# Reading the interface between a nanobody and a cyanobacterial cupin

The starting design is a 114-residue nanobody (VHH) directed at a cupin from Cyanophyceae, whose sequence may represent one domain of the protein.

Target: MFNNSNNPQASILYRHGDVLIRHIASLPVGAQKRLGATLAHGEITGHSHRIQQSHAVQLWVHGSDLFLEVKEPNATLVHEEHRAIELPQGLYHVWRQREYRPDAYVEVVD

Starting binder: DVQLQESGGGLVQAGGSLRLSCAASGSVSSIKNMGWWRQAPGKEREFVARISKNLPPYLADSVKGRFTISIDSAENTLALQMNRLKPEDTAVYYCFAYAGTSYWGQGTQVTVSS

The predicted pose of the binder on its target:
């Protein structure tokens, strides 16, 4: 059975193409619900990064920031061109990478 | 298939502590995350805590600072340490494991008297 370090400052980074996702402890104050389960669209292809089980999640926005709440034991992130990522229940910050970050010492789930 | 067996429930006074355990058997290597949900009489089941390989433990706001979740990979057991218990914590506590699909234990009763 898997092992866990119980690190409260874990900096796990999920990468799904150019979509980046990091677990967070709480939503910012004043975050507002956003409809749907699509995290990002491809402008040319019509492809999208989205949660397969749309009822299992709630998206939130605060300013220009996007957050994902997984309300069920698991949510599956899918895209036509990328391997699915399983996201455990929790809160996540979601953004798109514009530049490479050299601090890739965190475990990347791809 | 994964089989889950809870233990450690019981009756305790408010302010007390209990430790729940969940023994996993079967295809335990396929388990990706584990946790606890609870259901009080007349209420919907609600999330309590979950633990996974590469994330910090995640706990519901109502139990943060009071409950601790941990895993013993050598013994294939999940634990929930419940401190400073309140009457509102009274519920049947269910162990769950996700391994491609969700698996649930039979539940263990926790009753917190005032």
């Amino acid at each position: 059975m898997f092992n866990n370090s119980n690190n409260p400052q874990a900096s796990i980074l999920y990468r799904h193409g150019d979509v980046l996702i990091r677990h967070i402890a709480s939503l910012p104050v004043g975050a507002q619900k956003r409809l749907g389960a699509t995290l990002a669209h491809g402008e040319i292809t019509g492809h999208s990064h989205r949660i397969q089980q749309s009822h299992a999640v709630q998206l939130w926005v605060h300013g220009s920031d996007l957050f994902l709440e997984v309300k069920e034991p698991n949510a599956t992130l899918v895209h036509e061109e990328h391997r699915a990522i399983e996201l455990p229940q929790g809160l996540y910050h979601v953004w798109r990478q514009r530049e490479y970050r050299p601090d890739a010492y965190v475990e990347v789930v791809d | 298939d994964v089989q889950l067996q809870e233990s450690g429930g019981g009756l305790v006074q408010a302010g007390g502590s209990l430790r729940l355990s969940c023994a996993a058997s079967g295809s335990v290597s396929s388990i990706k995350n584990m946790g606890w949900w609870r259901q009080a009489p007349g209420k919907e089941r609600e999330f309590v805590a979950r633990i996974s390989k590469n994330l910090p433990p995640y706990l519901a706001d109502s139990v943060k600072g009071r409950f601790t979740i941990s895993i013993d990979s050598a013994e294939n057991t999940l634990a929930l340490q419940m401190n400073r218990l309140k009457p509102e914590d009274t519920a049947v506590y269910y162990c769950f494991a996700y391994a491609g699909t969700s698996y649930w234990g039979q539940g263990t009763q926790v009753t917190v008297s005032s």

Residues are numbered sequentially along each chain, not by an antibody scheme. The binder's CDR2 lies across target strand residues I12, H23 and P88 and the neighboring loop residue Q89. CDR1 and part of the framework meet the target's N-terminal segment, while CDR3 reaches target P73 and N74.

Every structure and outcome here reflects a computational prediction, not a laboratory measurement. Each variant makes a substitution in the binder and is compared with the current lead, initially the starting design.

## Variant 1: R50S

Carrying R50S, the binder is predicted to bind far worse than the current lead. In CDR2, R50 hydrogen-bonds to target H23 and the backbone of Q89, and packs against P88 and Q89. Serine is probably too short to span these partners, although the variant yields no reliable pose in which to check.

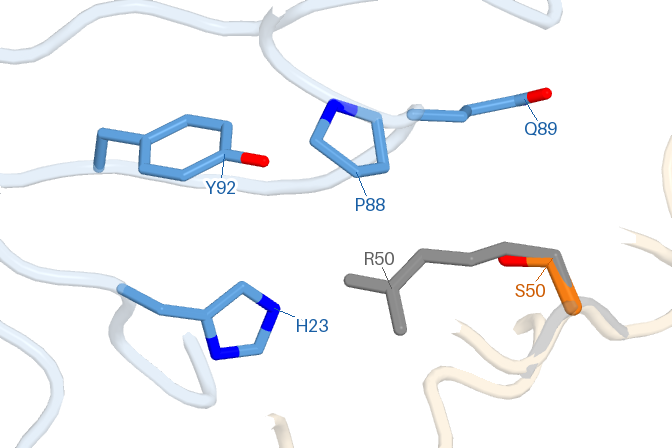
R50S, laid onto the earlier pose, is shown near target H23, P88 and Q89, with the old side chain gray, the new one orange and target residues blue. Here and below, any dashes link polar atoms that lie close in one sampled model; only those that persist from model to model count as bonds in the text.

## Variant 2: I31L

For I31L, predicted binding shows a large loss relative to the current lead. I31, in CDR1, rests against target M1 and F2. Leucine is equally hydrophobic but branches farther from the backbone, so shape may matter here. With no dependable pose for the variant, the cause remains uncertain.

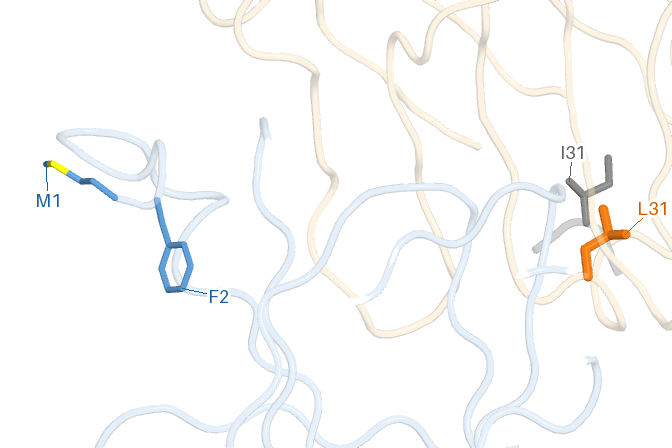
I31L is shown with target M1 and F2.

## Variant 3: V28T

The modelled interface of V28T is likely about as good as that of the current lead. This CDR1 position only grazes target M1, before and after. Threonine adds a hydroxyl while keeping valine's shape, and so peripheral a site seems indifferent to it. The lead is unchanged.

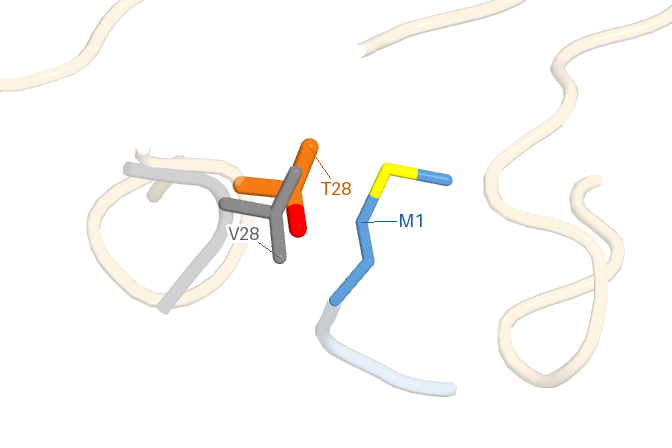
V28T is shown with target M1.

## Variant 4: S52A

With S52A in place, the current lead is predicted to be outperformed. The backbone of S52, in CDR2, hydrogen-bonds to target N4, whereas A52 packs against target P88. Binder W37 also loses its contact with target P73. A nonpolar side chain against the proline ring plausibly outweighs these losses. S52A is carried forward in the new lead.

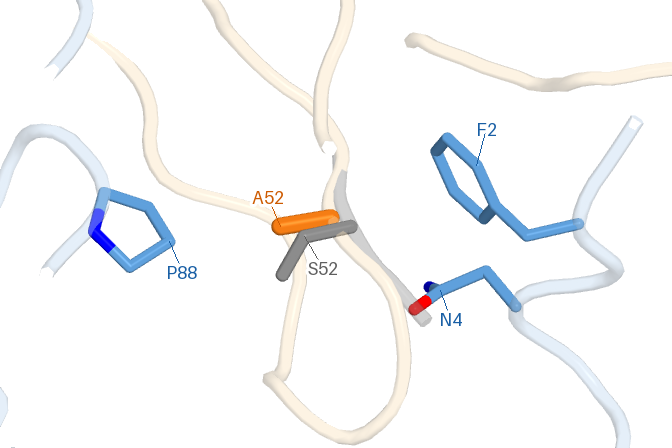
S52A is shown with target F2, N4 and P88.

## Variant 5: S102T

Carrying S102T, the binder is expected to bind better than the current lead. Serine at this CDR3 position scarcely reaches target P73, but threonine, with its extra methyl group, packs against it. Elsewhere, binder K32 gains a salt bridge and Y98 a hydrogen bond, both to target E86. The closer fit may help seat both loops. The lead becomes S52A/S102T.

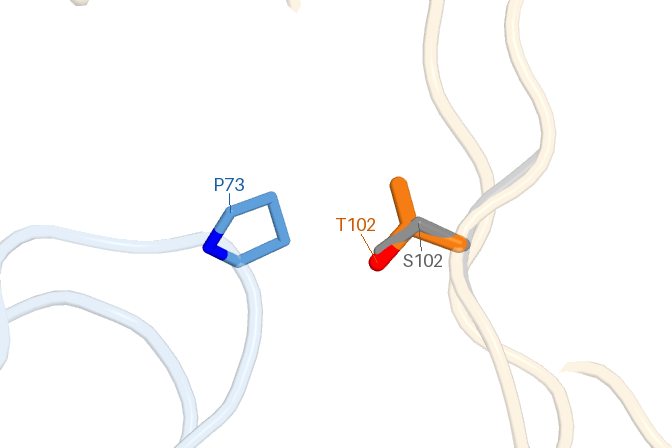
S102T is shown with target P73.

## Variant 6: N54Y

For N54Y, the binding prediction is rough parity with the current lead. In the lead, N54 of CDR2 only brushes target I12. Tyrosine lies against both I12 and V108, a reasonable hydrophobic match, but the added contact brings no clear benefit. The substitution is not kept.

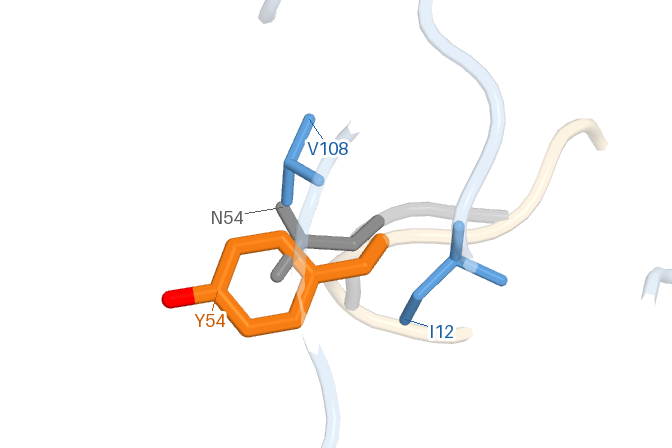
N54Y is shown with target I12 and V108.

## Variant 7: N54F

The predicted interface of N54F is likely on a par with that of the current lead. Phenylalanine also turns the glancing contact with target I12 into packing. Since neither aromatic ring helps, position 54 appears tolerant but of little influence, and asparagine stays.

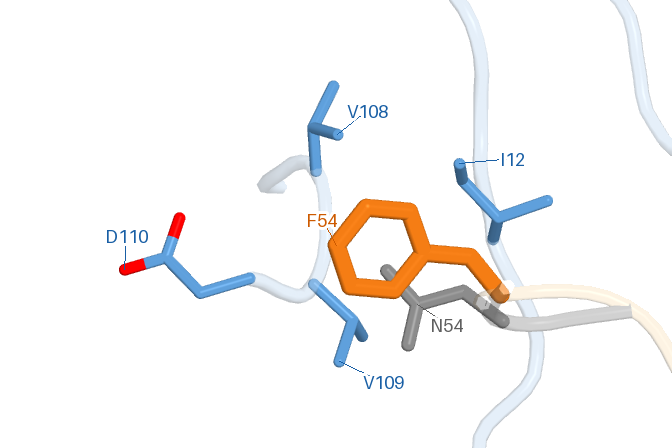
N54F is shown with target I12, V108, V109 and D110.

## Variant 8: F96N

If F96N is made, the current lead is expected to remain the better binder. Both residues at this CDR3 position contact target P73, but a small amide offers proline less nonpolar surface than an aromatic ring does.

Although binder Y58 gains contact with target H23, binder K32 loses its salt bridge to target E86. The hydrogen bonds from binder N33 to the target's P73 backbone and from binder Y98 to target N74 also disappear. The ring may therefore position its neighbors.

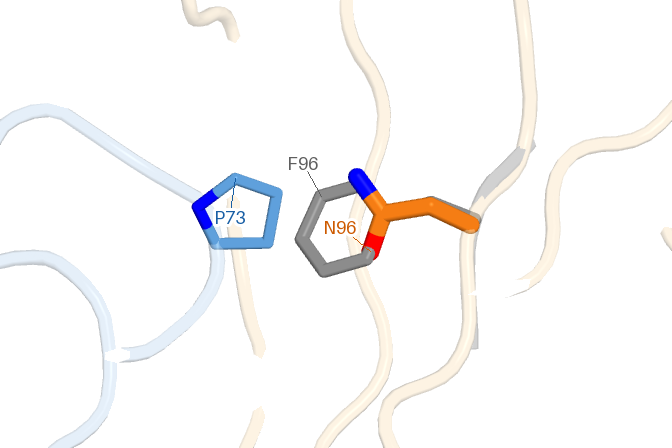
F96N is shown with target P73.

## Variant 9: Y98N

Carrying Y98N, the binder is predicted to bind worse than the current lead. Y98, in CDR3, both packs against and hydrogen-bonds to target N74 and E86. Asparagine retains only packing with N74, probably for lack of reach. Binder K32 and N33 again lose their links to target E86 and P73, suggesting that these polar contacts depend on one another.

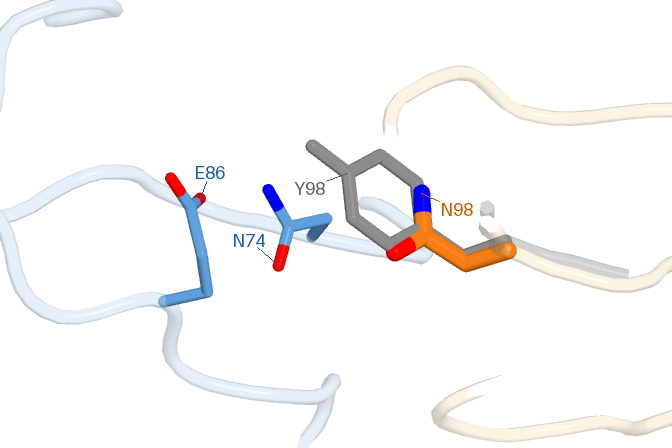
Y98N is shown with target N74 and E86.

## Variant 10: A52F

For A52F, computed binding is about level with the current lead. Phenylalanine keeps alanine's contact with target P88 and adds Y14 and E86, but the binder shifts. Binder R50 gains a hydrogen bond to target Q89, and binder Y58 meets target Q9 and H23.

In exchange, binder I31 leaves target M1 and F2, and K32 loses its salt bridge. The gains and losses seem to cancel, and alanine stays.

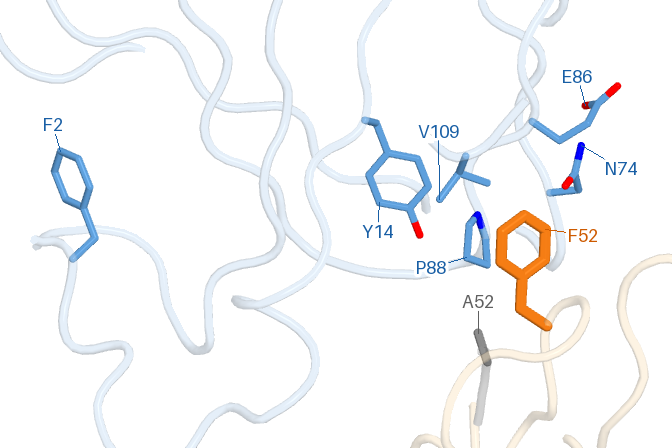
A52F is shown with target Y14, E86 and P88 among the surrounding residues.

## Variant 11: N33L

The modelled interface of N33L is likely far worse than that of the current lead. N33, in CDR1, hydrogen-bonds to the backbone of target P73 and packs against P88. Leucine preserves the packing, but its side chain cannot hydrogen-bond. Binder R50 also loses target H23 and P88, and the salt bridge from binder K32 breaks. The amide thus appears to support a wider network.

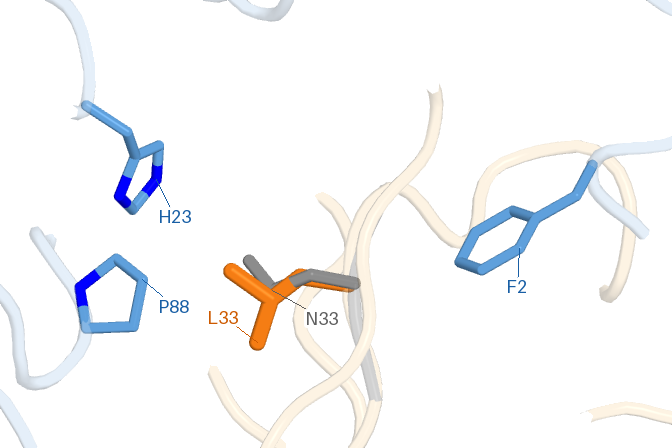
N33L is shown with target F2, H23 and P88, with the old binder laid onto the new pose.

## Variant 12: Y58N

With Y58N in place, the current lead is predicted to be the better binder by far. Y58, in CDR2, lies against target Q89 and G90. Glycine leaves the backbone exposed, a surface that suits a flat ring. Asparagine presumably covers too little of it, though the variant cannot be placed with confidence.

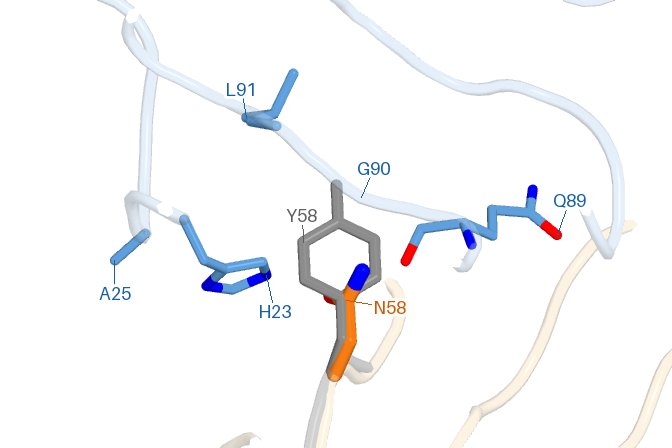
Y58N, laid onto the earlier pose, is shown near target Q89, G90 and L91.

## Variant 13: R50W

Carrying R50W, the binder is expected to bind far worse than the current lead. Tryptophan keeps arginine's packing against target P88 but loses H23 and Q89, and the pose moves. Binder I31 leaves target M1 and F2, while binder N33 trades its hydrogen bond to target P73 for one to N74.

New contacts from binder P56 to target I12 and binder Y58 to target H23 do not compensate. Bulk alone seems unable to replace arginine's flexible reach and hydrogen-bond donors.

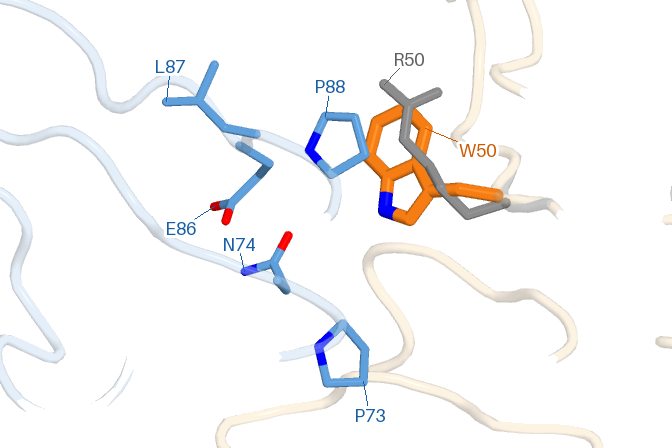
R50W is shown with target P73, N74, E86 and P88, with the old binder laid onto the new pose.

## Variant 14: R50S

For R50S, now made in the S52A/S102T background, predicted binding again falls far below the current lead. This time a pose is available. Serine only skims target Q89, and arginine's hydrogen bonds and its packing against target P88 are gone. Binder N54 settles against target I12, to little apparent effect. The model supports the inference that serine is too short.

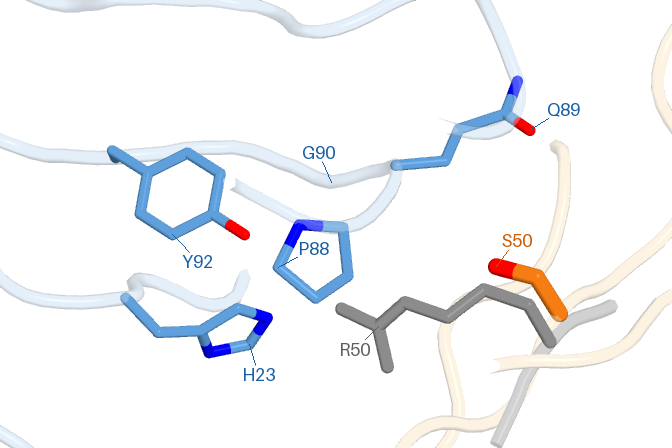
R50S is shown with target H23, P88, Q89, G90 and Y92.

## Variant 15: Y58T

The predicted interface of Y58T is likely far poorer than that of the current lead. Threonine retains a hydroxyl but lacks the ring that covers target Q89 and G90. No trustworthy pose emerges, yet the agreement with Y58N suggests that a small polar residue is not enough here.

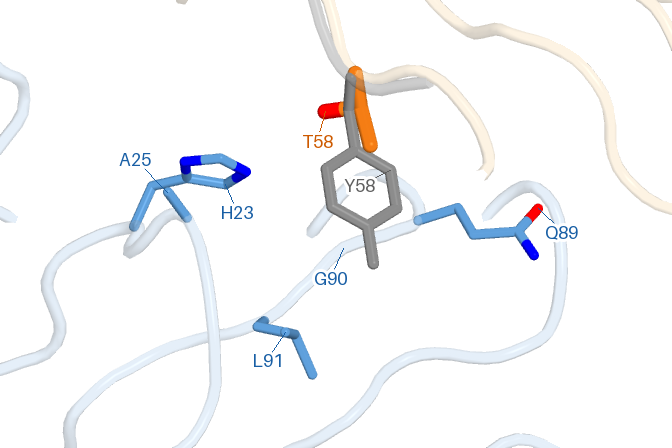
Y58T, laid onto the earlier pose, is shown near target Q89, G90 and L91.

## Variant 16: F96Y

If F96Y is made, the current lead is expected to be roughly matched. Tyrosine packs against target P73 just as phenylalanine does. Set beside F96N, this suggests that the aromatic ring matters and the added hydroxyl is merely tolerated. Phenylalanine is retained.

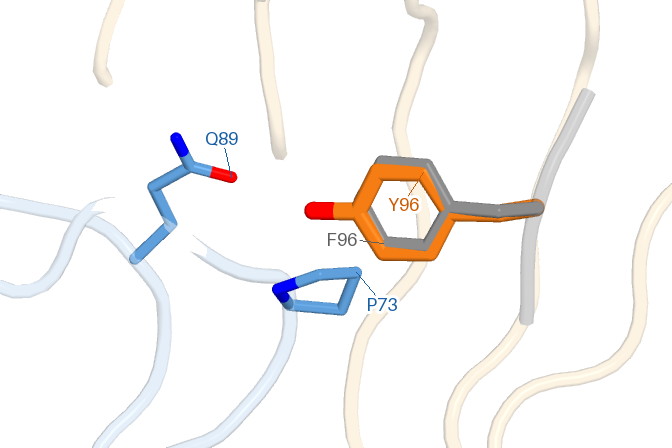
F96Y is shown with target P73 and Q89.

## The resulting design

The best design overall is S52A/S102T. It is predicted to bind far better than the starting design, although its modelled interface is only moderately confident.

Final binder: DVQLQESGGGLVQAGGSLRLSCAASGSVSSIKNMGWWRQAPGKEREFVARIAKNLPPYLADSVKGRFTISIDSAENTLALQMNRLKPEDTAVYYCFAYAGTTYWGQGTQVTVSS

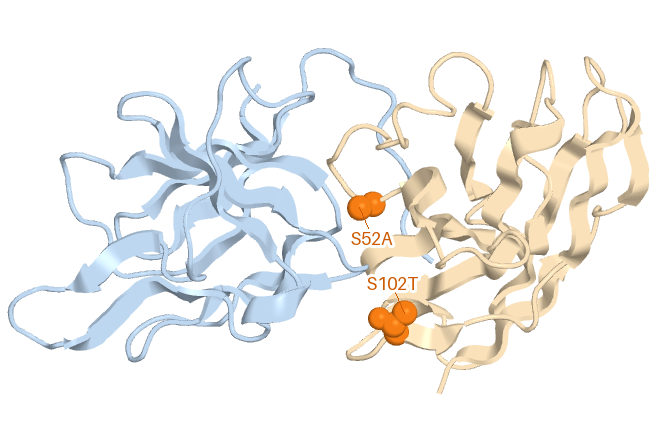
The final complex is shown with the target pale blue, the binder pale orange and the S52A and S102T side chains as orange spheres.

## What this target asks of a binder

Around target H23 and P88 to G90, the predictions favor arginine at binder position 50 for reach and hydrogen bonding, and tyrosine at 58 for broad, flat packing. Alanine at 52 suffices against target P88; phenylalanine rearranges the interface without net gain.

Around target P73, N74 and E86, they favor an aromatic ring at binder position 96, tyrosine at 98, threonine at 102 and a hydrogen-bonding asparagine at 33. The salt bridge from binder K32 to target E86 accompanies this arrangement, though K32 itself is never varied. Against target M1 and F2, isoleucine is preferred to leucine at binder position 31.

The predictions argue against replacing binder R50 with either serine or tryptophan, exchanging the rings at 58, 96 or 98 for small polar groups, or removing the amide at 33. Positions 28 and 54 tolerate the substitutions tried but gain nothing from them. The predicted improvements come from small changes that add nonpolar contact with the target's prolines while preserving the main anchors.